# Minibinder variants against a Mycobacterium anti-sigma factor antagonist

The target is an anti-sigma factor antagonist from Mycobacterium sp.

Target sequence: MPPLTVSEDQVQDAVVVRVAGDLDAASADALRTGLRGALPGAAQQPSRLLVVDLTEVSYFGSAGLNAMLDCRDEAAAQHVTMTLVAKHPVVTRPIEVTGLGDVLPVHPTVAAALEGTGPPG

Starting binder sequence: SELARTAASQARRLQGLVAEVDRLERRGPEDVKAIQDLRNMLAEAQSLIDQAAAVSGDPPRTRKLQTEIGDLLELIRQVAKILREEIEARQ

Co-folded model of the target and the binder:
Amino acid sequence: MPPLTVSEDQVQDAVVVRVAGDLDAASADALRTGLRGALPGAAQQPSRLLVVDLTEVSYFGSAGLNAMLDCRDEAAAQHVTMTLVAKHPVVTRPIEVTGLGDVLPVHPTVAAALEGTGPPG
Amino acid sequence: SELARTAASQARRLQGLVAEVDRLERRGPEDVKAIQDLRNMLAEAQSLIDQAAAVSGDPPRTRKLQTEIGDLLELIRQVAKILREEIEARQ
């Protein structure tokens, strides 16, 4: 079984979900569960921001993108802005080649995501 | 067989998505890049379907490719849905 870890943290006024491992068909449901669990907390913060930190992700395919889009839809329904953090092409390239950069904004660091998406923290 | 039924279902699903992208192109002709991205993904899905057919004598490899195909077809559906909603919001 591929190891995926999902943990939740709070940085300033944002909920940060940190993901490590492979985002594939076997792990997509664990990712969905972790992101869905973080939404109520994000909705209660002034920023209403959910940051998904993918810095430690080692594989990111169509199943992971599907899970991100599902969570984006759920977040929007709760008026939560979702943004991603990644530097490595293992994450950034799949988003680029599918044309999803406008709906799944990617920042290089959590600090940049906090400055670039919602009310300043 | 299960693998053959899945292959037939995925081929039909791909053809349905091709038809949907054709409809989106007609409705939103200014969305050139988004349509091209969808067509590239459709071409990739077809390539994976062809690869799965080529290894059909190896069920574990076929199943793995069919999982990849299924995930890609779902992604194409979601991206197409996003584009359709954007077009509708402008009209």

All structures and effects described here come from computational prediction of the binding interface, not from measurement.

## 1. Leu72Trp

Leu72Trp is predicted to weaken binding greatly relative to the starting design, which is the initial template. Leu72, on the binder's third helix, only grazes target Ser62, and with tryptophan there the binder has no reliable placement. The large ring may not fit, though so light a contact does little to explain the loss.

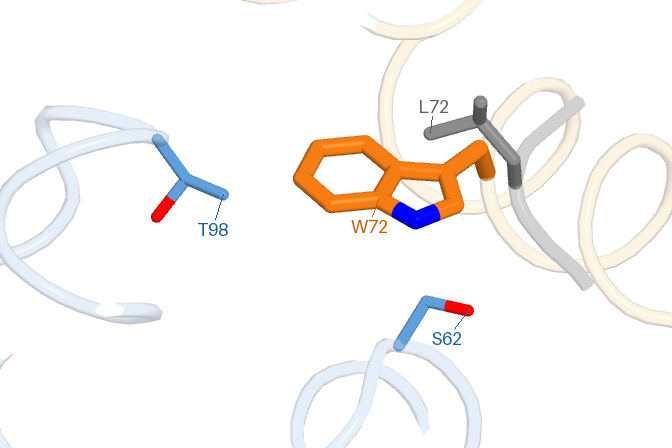
Leu72Trp near target Ser62 and Thr98, with the old side chain in gray, the new one in orange and target residues in blue. The close-ups each come from a single predicted structure, whose polar contacts are dashed; the description keeps to bonds found in a majority of the models.

## 2. Asp71Thr

The binder bearing Asp71Thr is predicted to fall far short of the template. Asp71, also on helix 3, rests against target Ser62 and Ala63, and its backbone hydrogen-bonds to target Asn66. The variant yields no dependable complex. Threonine branches at its beta carbon, which may crowd this close approach or strain the helix.

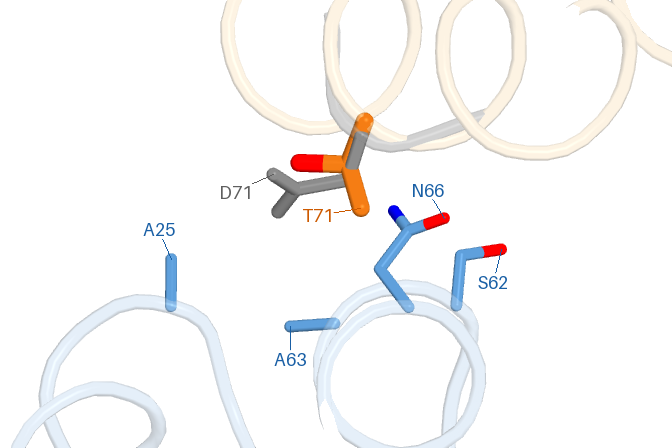
Asp71Thr with target Ala25, Ser62, Ala63 and Asn66.

## 3. Lys33Tyr + Leu72Ala + Gln78Tyr

Lys33Tyr + Leu72Ala + Gln78Tyr is likely to be very detrimental to binding. In the template, Lys33 on helix 2 brushes target Gly99, and Leu72 brushes target Ser62. Gln78 on helix 3 does more, hydrogen-bonding to target Asn66 and lying against target Leu69. The variant's position on the target is uncertain, and the damage cannot be assigned to one mutation.

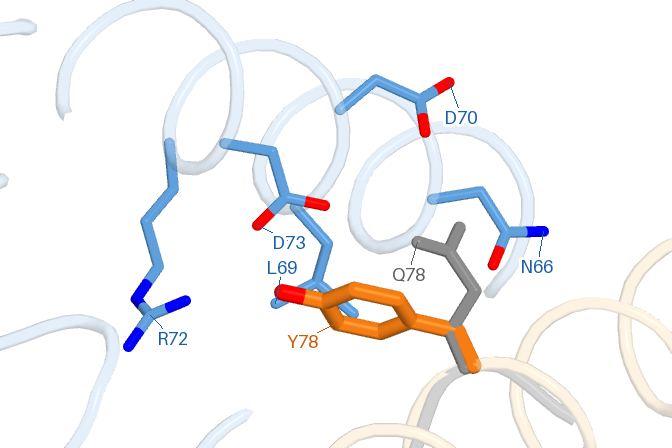
Gln78Tyr, overlaid on the template's pose, with target Asn66, Leu69, Asp70, Arg72 and Asp73.

## 4. Glu74Pro + Leu75Ile + Val79Tyr

Predicted affinity drops sharply with Glu74Pro + Leu75Ile + Val79Tyr, and no clear binding mode remains. All three sit on helix 3. Glu74 leans on target Asn66, Val79 meets target Leu100, and Leu75 covers target Ser62 and Leu65 while its backbone hydrogen-bonds to Asn66. Proline tends to break helices, isoleucine moves the branch point and tyrosine adds bulk, so any of them could contribute.

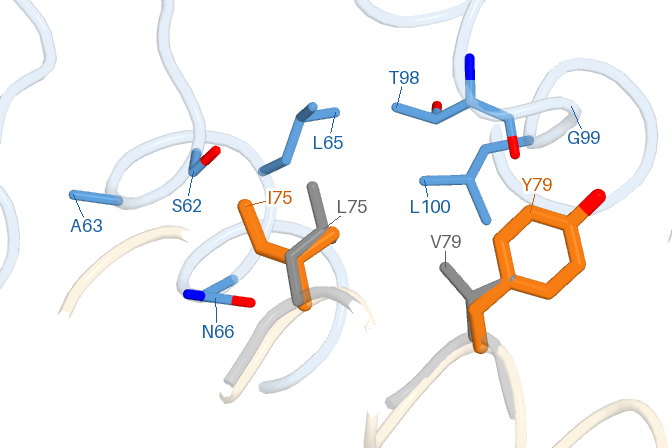
Leu75Ile and Val79Tyr, overlaid on the template's pose, with target Ser62, Ala63, Leu65, Asn66, Thr98, Gly99 and Leu100.

## 5. Leu72Gln

The expected effect of Leu72Gln is much weaker binding. As with tryptophan, the model cannot place the binder with confidence. Since both a bulky and a polar replacement fare badly at a position that hardly reaches target Ser62, leucine may be supporting the binder's own helix packing.

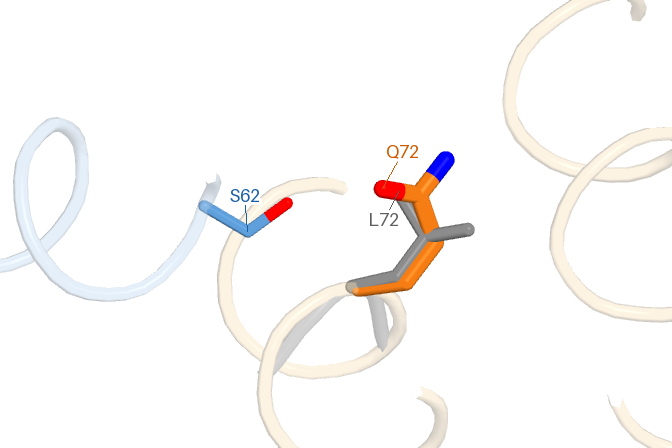
Leu72Gln, overlaid on the template's pose, with target Ser62.

## 6. Gln78Thr

The Gln78Thr variant underperforms the template in the prediction. Threonine still sits against target Leu69 but gives up the hydrogen bond to target Asn66, probably because it is too short. Binder Asp71 also loses its packing against target Ser62.

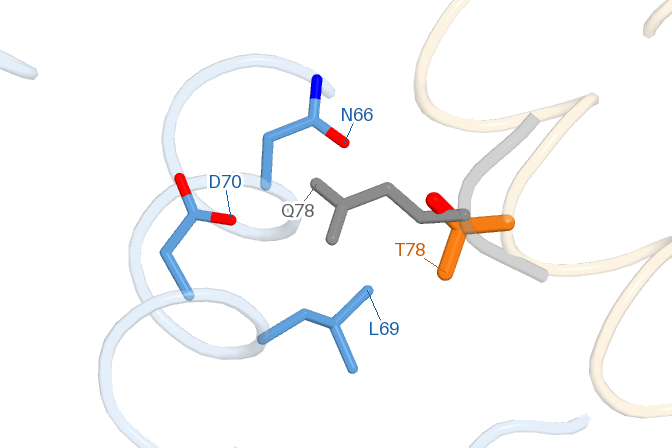
Gln78Thr with target Asn66, Leu69 and Asp70.

## 7. Leu75Lys

Leu75Lys is likely to harm binding severely. The template's leucine lies against target Ser62 and Leu65, whereas the lysine variant has no well-defined docking position. A plausible reason is the cost of burying a charge beside the target's nonpolar Leu65.

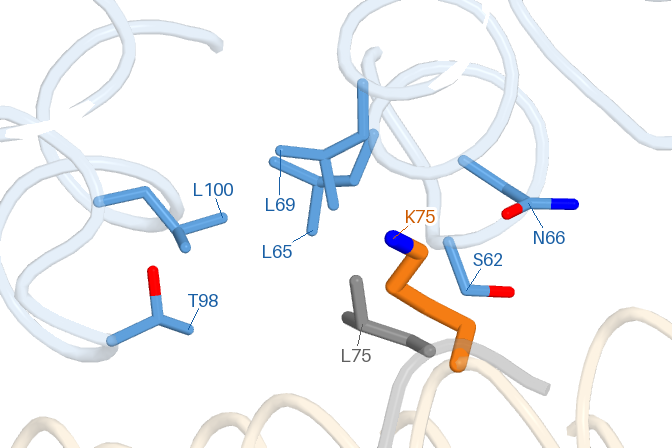
Leu75Lys with target Ser62, Leu65, Asn66, Leu69, Thr98 and Leu100.

## 8. Leu75Asn

For Leu75Asn, computed affinity is far down, and the complex is again unreliable. Asparagine is uncharged and branches where leucine does, but its polar amide is a poor partner for target Leu65. This suggests that the site needs a hydrophobic side chain, not merely a neutral one.

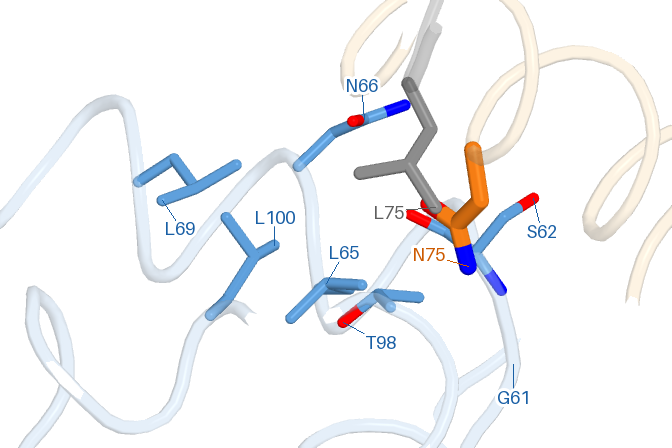
Leu75Asn with target Gly61, Ser62, Leu65, Asn66, Leu69, Thr98 and Leu100.

## 9. Leu75Val

Leu75Val greatly weakens predicted binding, leaving no trustworthy arrangement of the two proteins. Valine is hydrophobic but shorter and beta-branched, and may fill the space beside target Ser62 and Leu65 less well. Shape appears to matter along with hydrophobicity.

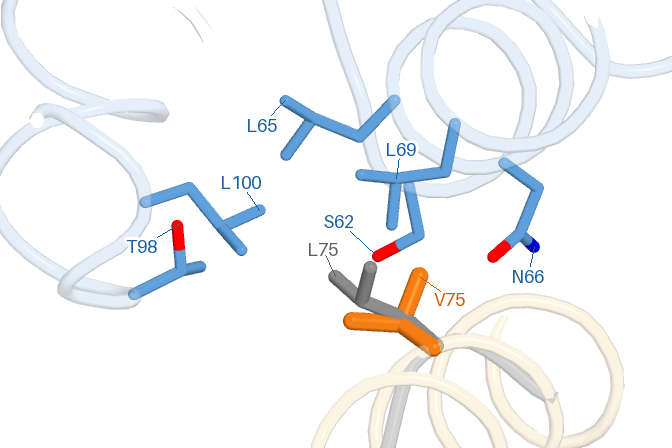
Leu75Val, overlaid on the template's pose, with target Ser62, Leu65, Asn66, Leu69, Thr98 and Leu100.

## 10. Gln78Met

The binder carrying Gln78Met is modelled as far inferior to the template, with no settled position on the target. Methionine has the length to reach target Leu69 but cannot replace the amide's hydrogen bond to target Asn66. Together with threonine, this suggests a need for a long side chain with a polar tip, though the contacts do not show why methionine fares worse.

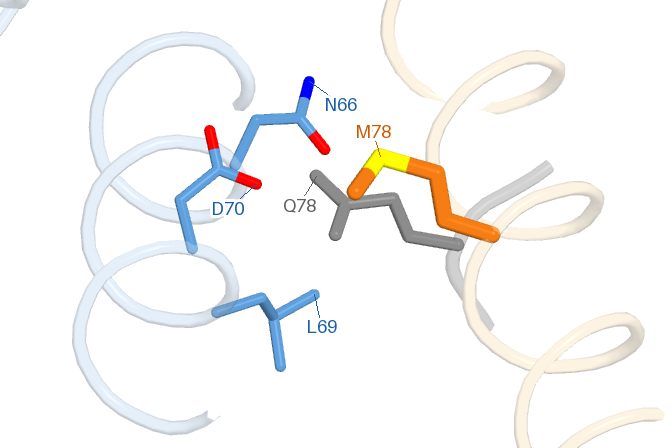
Gln78Met with target Asn66, Leu69 and Asp70.

## 11. Asp71Ser

Asp71Ser is likely to benefit binding, and this variant becomes the template. Serine keeps the packing against target Ser62 and Ala63 and the backbone hydrogen bond to target Asn66, so the contacts do not explain the gain. Serine is essentially threonine without the methyl branch, which supports the idea that branching is the trouble with threonine here.

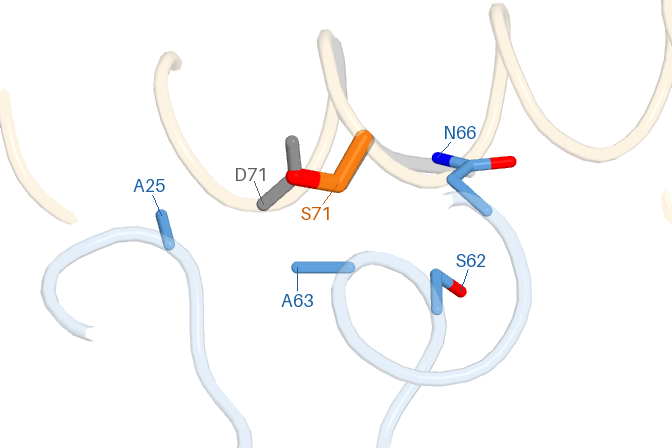
Asp71Ser with target Ala25, Ser62, Ala63 and Asn66.

## 12. Gln78Arg

Predicted affinity rises sharply with Gln78Arg. In the Ser71 template, Gln78 hydrogen-bonds to target Asn66, including its backbone, and to target Asp70, while resting on target Leu69. Arginine hydrogen-bonds to the backbones of Asn66 and Leu69, lies along Leu69 and Asp70, and forms salt bridges with target Asp70 and Asp73.

The gain probably comes from matching a long, positively charged hydrogen-bond donor to this acidic stretch of the target helix. The template now carries Ser71 and Arg78.

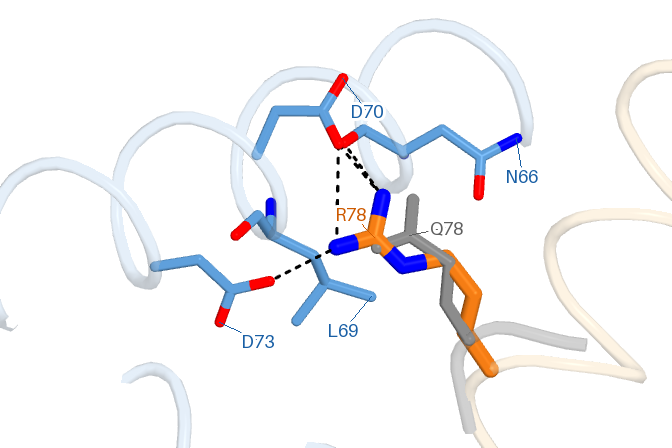
Gln78Arg with target Asn66, Leu69, Asp70 and Asp73.

## 13. Thr67Ser + Glu74Arg + Leu75Val

Thr67Ser + Glu74Arg + Leu75Val is expected to weaken binding greatly. Ser67 on helix 3 skims target Ala25, as threonine does. Arg74 stays against target Asn66 and gains a salt bridge to target Asp70, but brings its positive charge close to target Arg32. Val75 still meets target Ser62 and Leu65 but loses the backbone hydrogen bond to Asn66.

Elsewhere, binder Arg78 gains a hydrogen bond to Asn66, and binder Ser71 loses its packing against target Ala63. Leu75Val is a likely contributor, given its effect alone in variant 9, and charge repulsion may add to the loss.

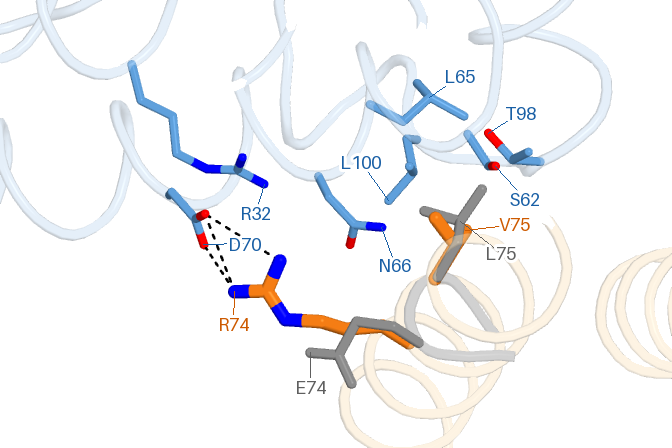
Leu75Val and Glu74Arg with target Arg32, Ser62, Leu65, Asn66, Asp70, Thr98 and Leu100.

## 14. Thr67Ile

The binder bearing Thr67Ile is predicted to perform about like the template, and the mutation is not kept. Both side chains make only glancing contact with target Ala25, in a loop. The position seems too peripheral for extra hydrophobicity to pay off.

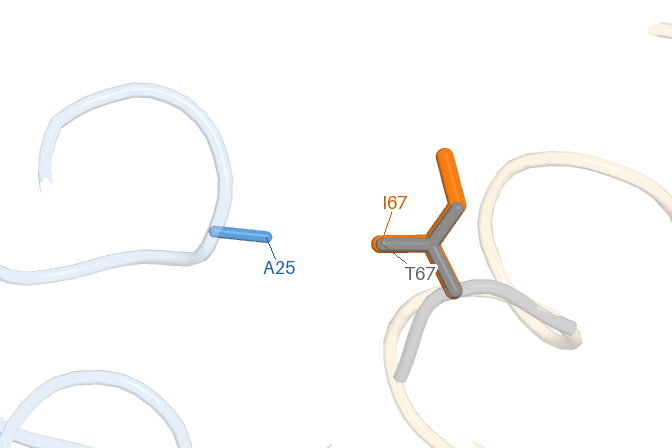
Thr67Ile with target Ala25.

## 15. Leu75Phe

Leu75Phe is likely to be highly detrimental to binding. Even with Arg78 present, the variant lacks a convincing bound position. The aromatic ring is hydrophobic but may be too large for the space leucine fills against target Ser62 and Leu65. With the lysine, asparagine and valine results, this points to a snug nonpolar site.

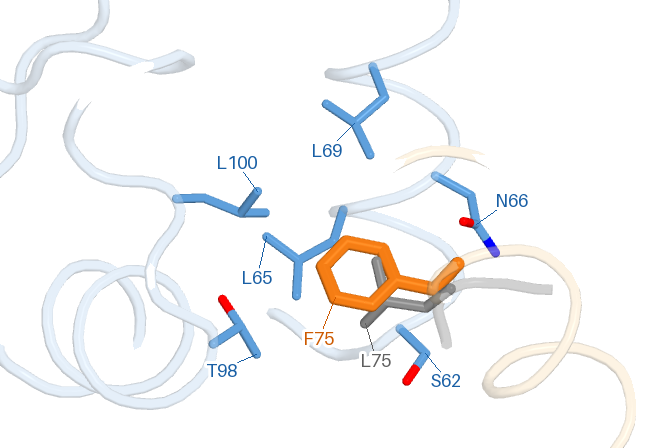
Leu75Phe with target Ser62, Leu65, Asn66, Leu69, Thr98 and Leu100.

## 16. Ser71Ala

Computed affinity is essentially flat with Ser71Ala, and the template keeps serine. Alanine preserves the packing against target Ser62 and Ala63 and the backbone hydrogen bond to target Asn66. The serine hydroxyl therefore appears dispensable.

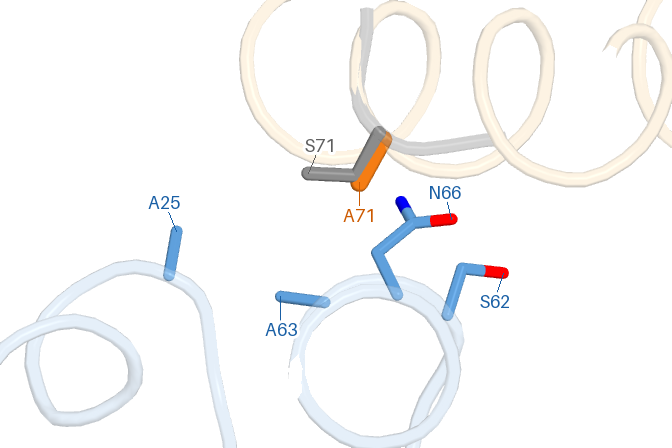
Ser71Ala with target Ala25, Ser62, Ala63 and Asn66.

## 17. Arg27Met + Asp37Arg + Ser71Asp

Arg27Met + Asp37Arg + Ser71Asp strengthens predicted binding, and all three mutations are carried forward. Position 27, on helix 1, has no persistent target contact with either residue. On helix 2, the template's Asp37 only brushes target Val97, Thr98 and Gly99, whereas the longer arginine settles against them. Asp71 restores the starting residue with the same contacts as serine, and binder Leu75 loses its backbone hydrogen bond to target Asn66.

The added packing from Arg37 is a plausible source of the gain, especially as serine does better than aspartate in variant 11. However, no variant tests Asp37Arg alone.

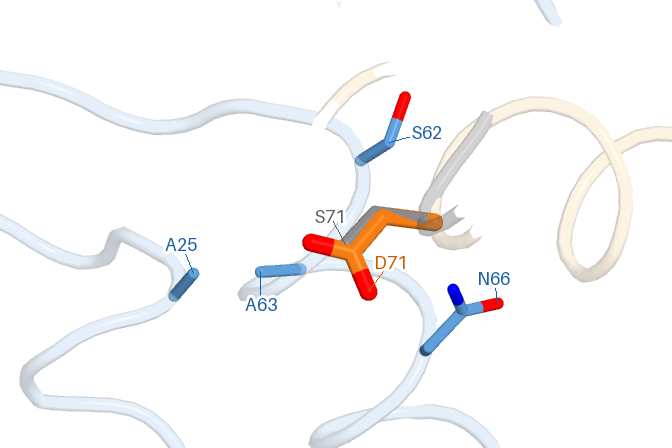
Ser71Asp with target Ala25, Ser62, Ala63 and Asn66.

## The best design

Variant 17 is the best overall, with a confidently modelled interface and far better predicted binding than the starting design. Because position 71 returns to aspartate, the net change is Arg27Met + Asp37Arg + Gln78Arg.

Final binder sequence: SELARTAASQARRLQGLVAEVDRLERMGPEDVKAIQRLRNMLAEAQSLIDQAAAVSGDPPRTRKLQTEIGDLLELIRRVAKILREEIEARQ

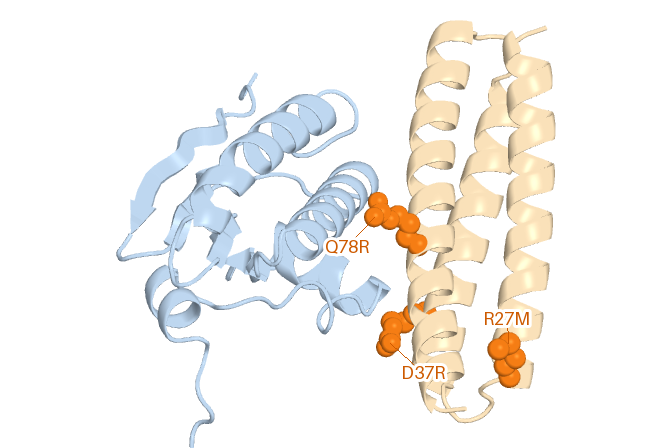
The final complex, with the target in pale blue, the binder in pale orange and side chains that differ from the start as orange spheres.

## What the target wants from a binder

The predictions favor an interface carried mainly by binder helix 3. The clearest single gain is arginine at position 78, long enough to lie on target Leu69 and charged to pair with target Asp70 and Asp73. Position 75 favors leucine against target Ser62 and Leu65. Position 71, against target Ser62 and Ala63, accepts serine, alanine or aspartate, all small and without a beta branch.

Around these, the best design keeps binder Glu74 on target Asn66, and the nonpolar binder residues Val79 and Ile82 on target Leu100 and Val103. Helix 2 adds Met41 on target Thr98 and Arg37 along target Val97 to Gly99, where a long side chain may help. None of these positions is tested alone.

The predictions argue against threonine at binder position 71, threonine or methionine at 78, and charged, polar, shorter or aromatic replacements for Leu75. They also favor keeping Leu72 despite its slight contact. Proline within helix 3 and a positive charge near target Arg32 are suspect, though each appears only alongside other mutations.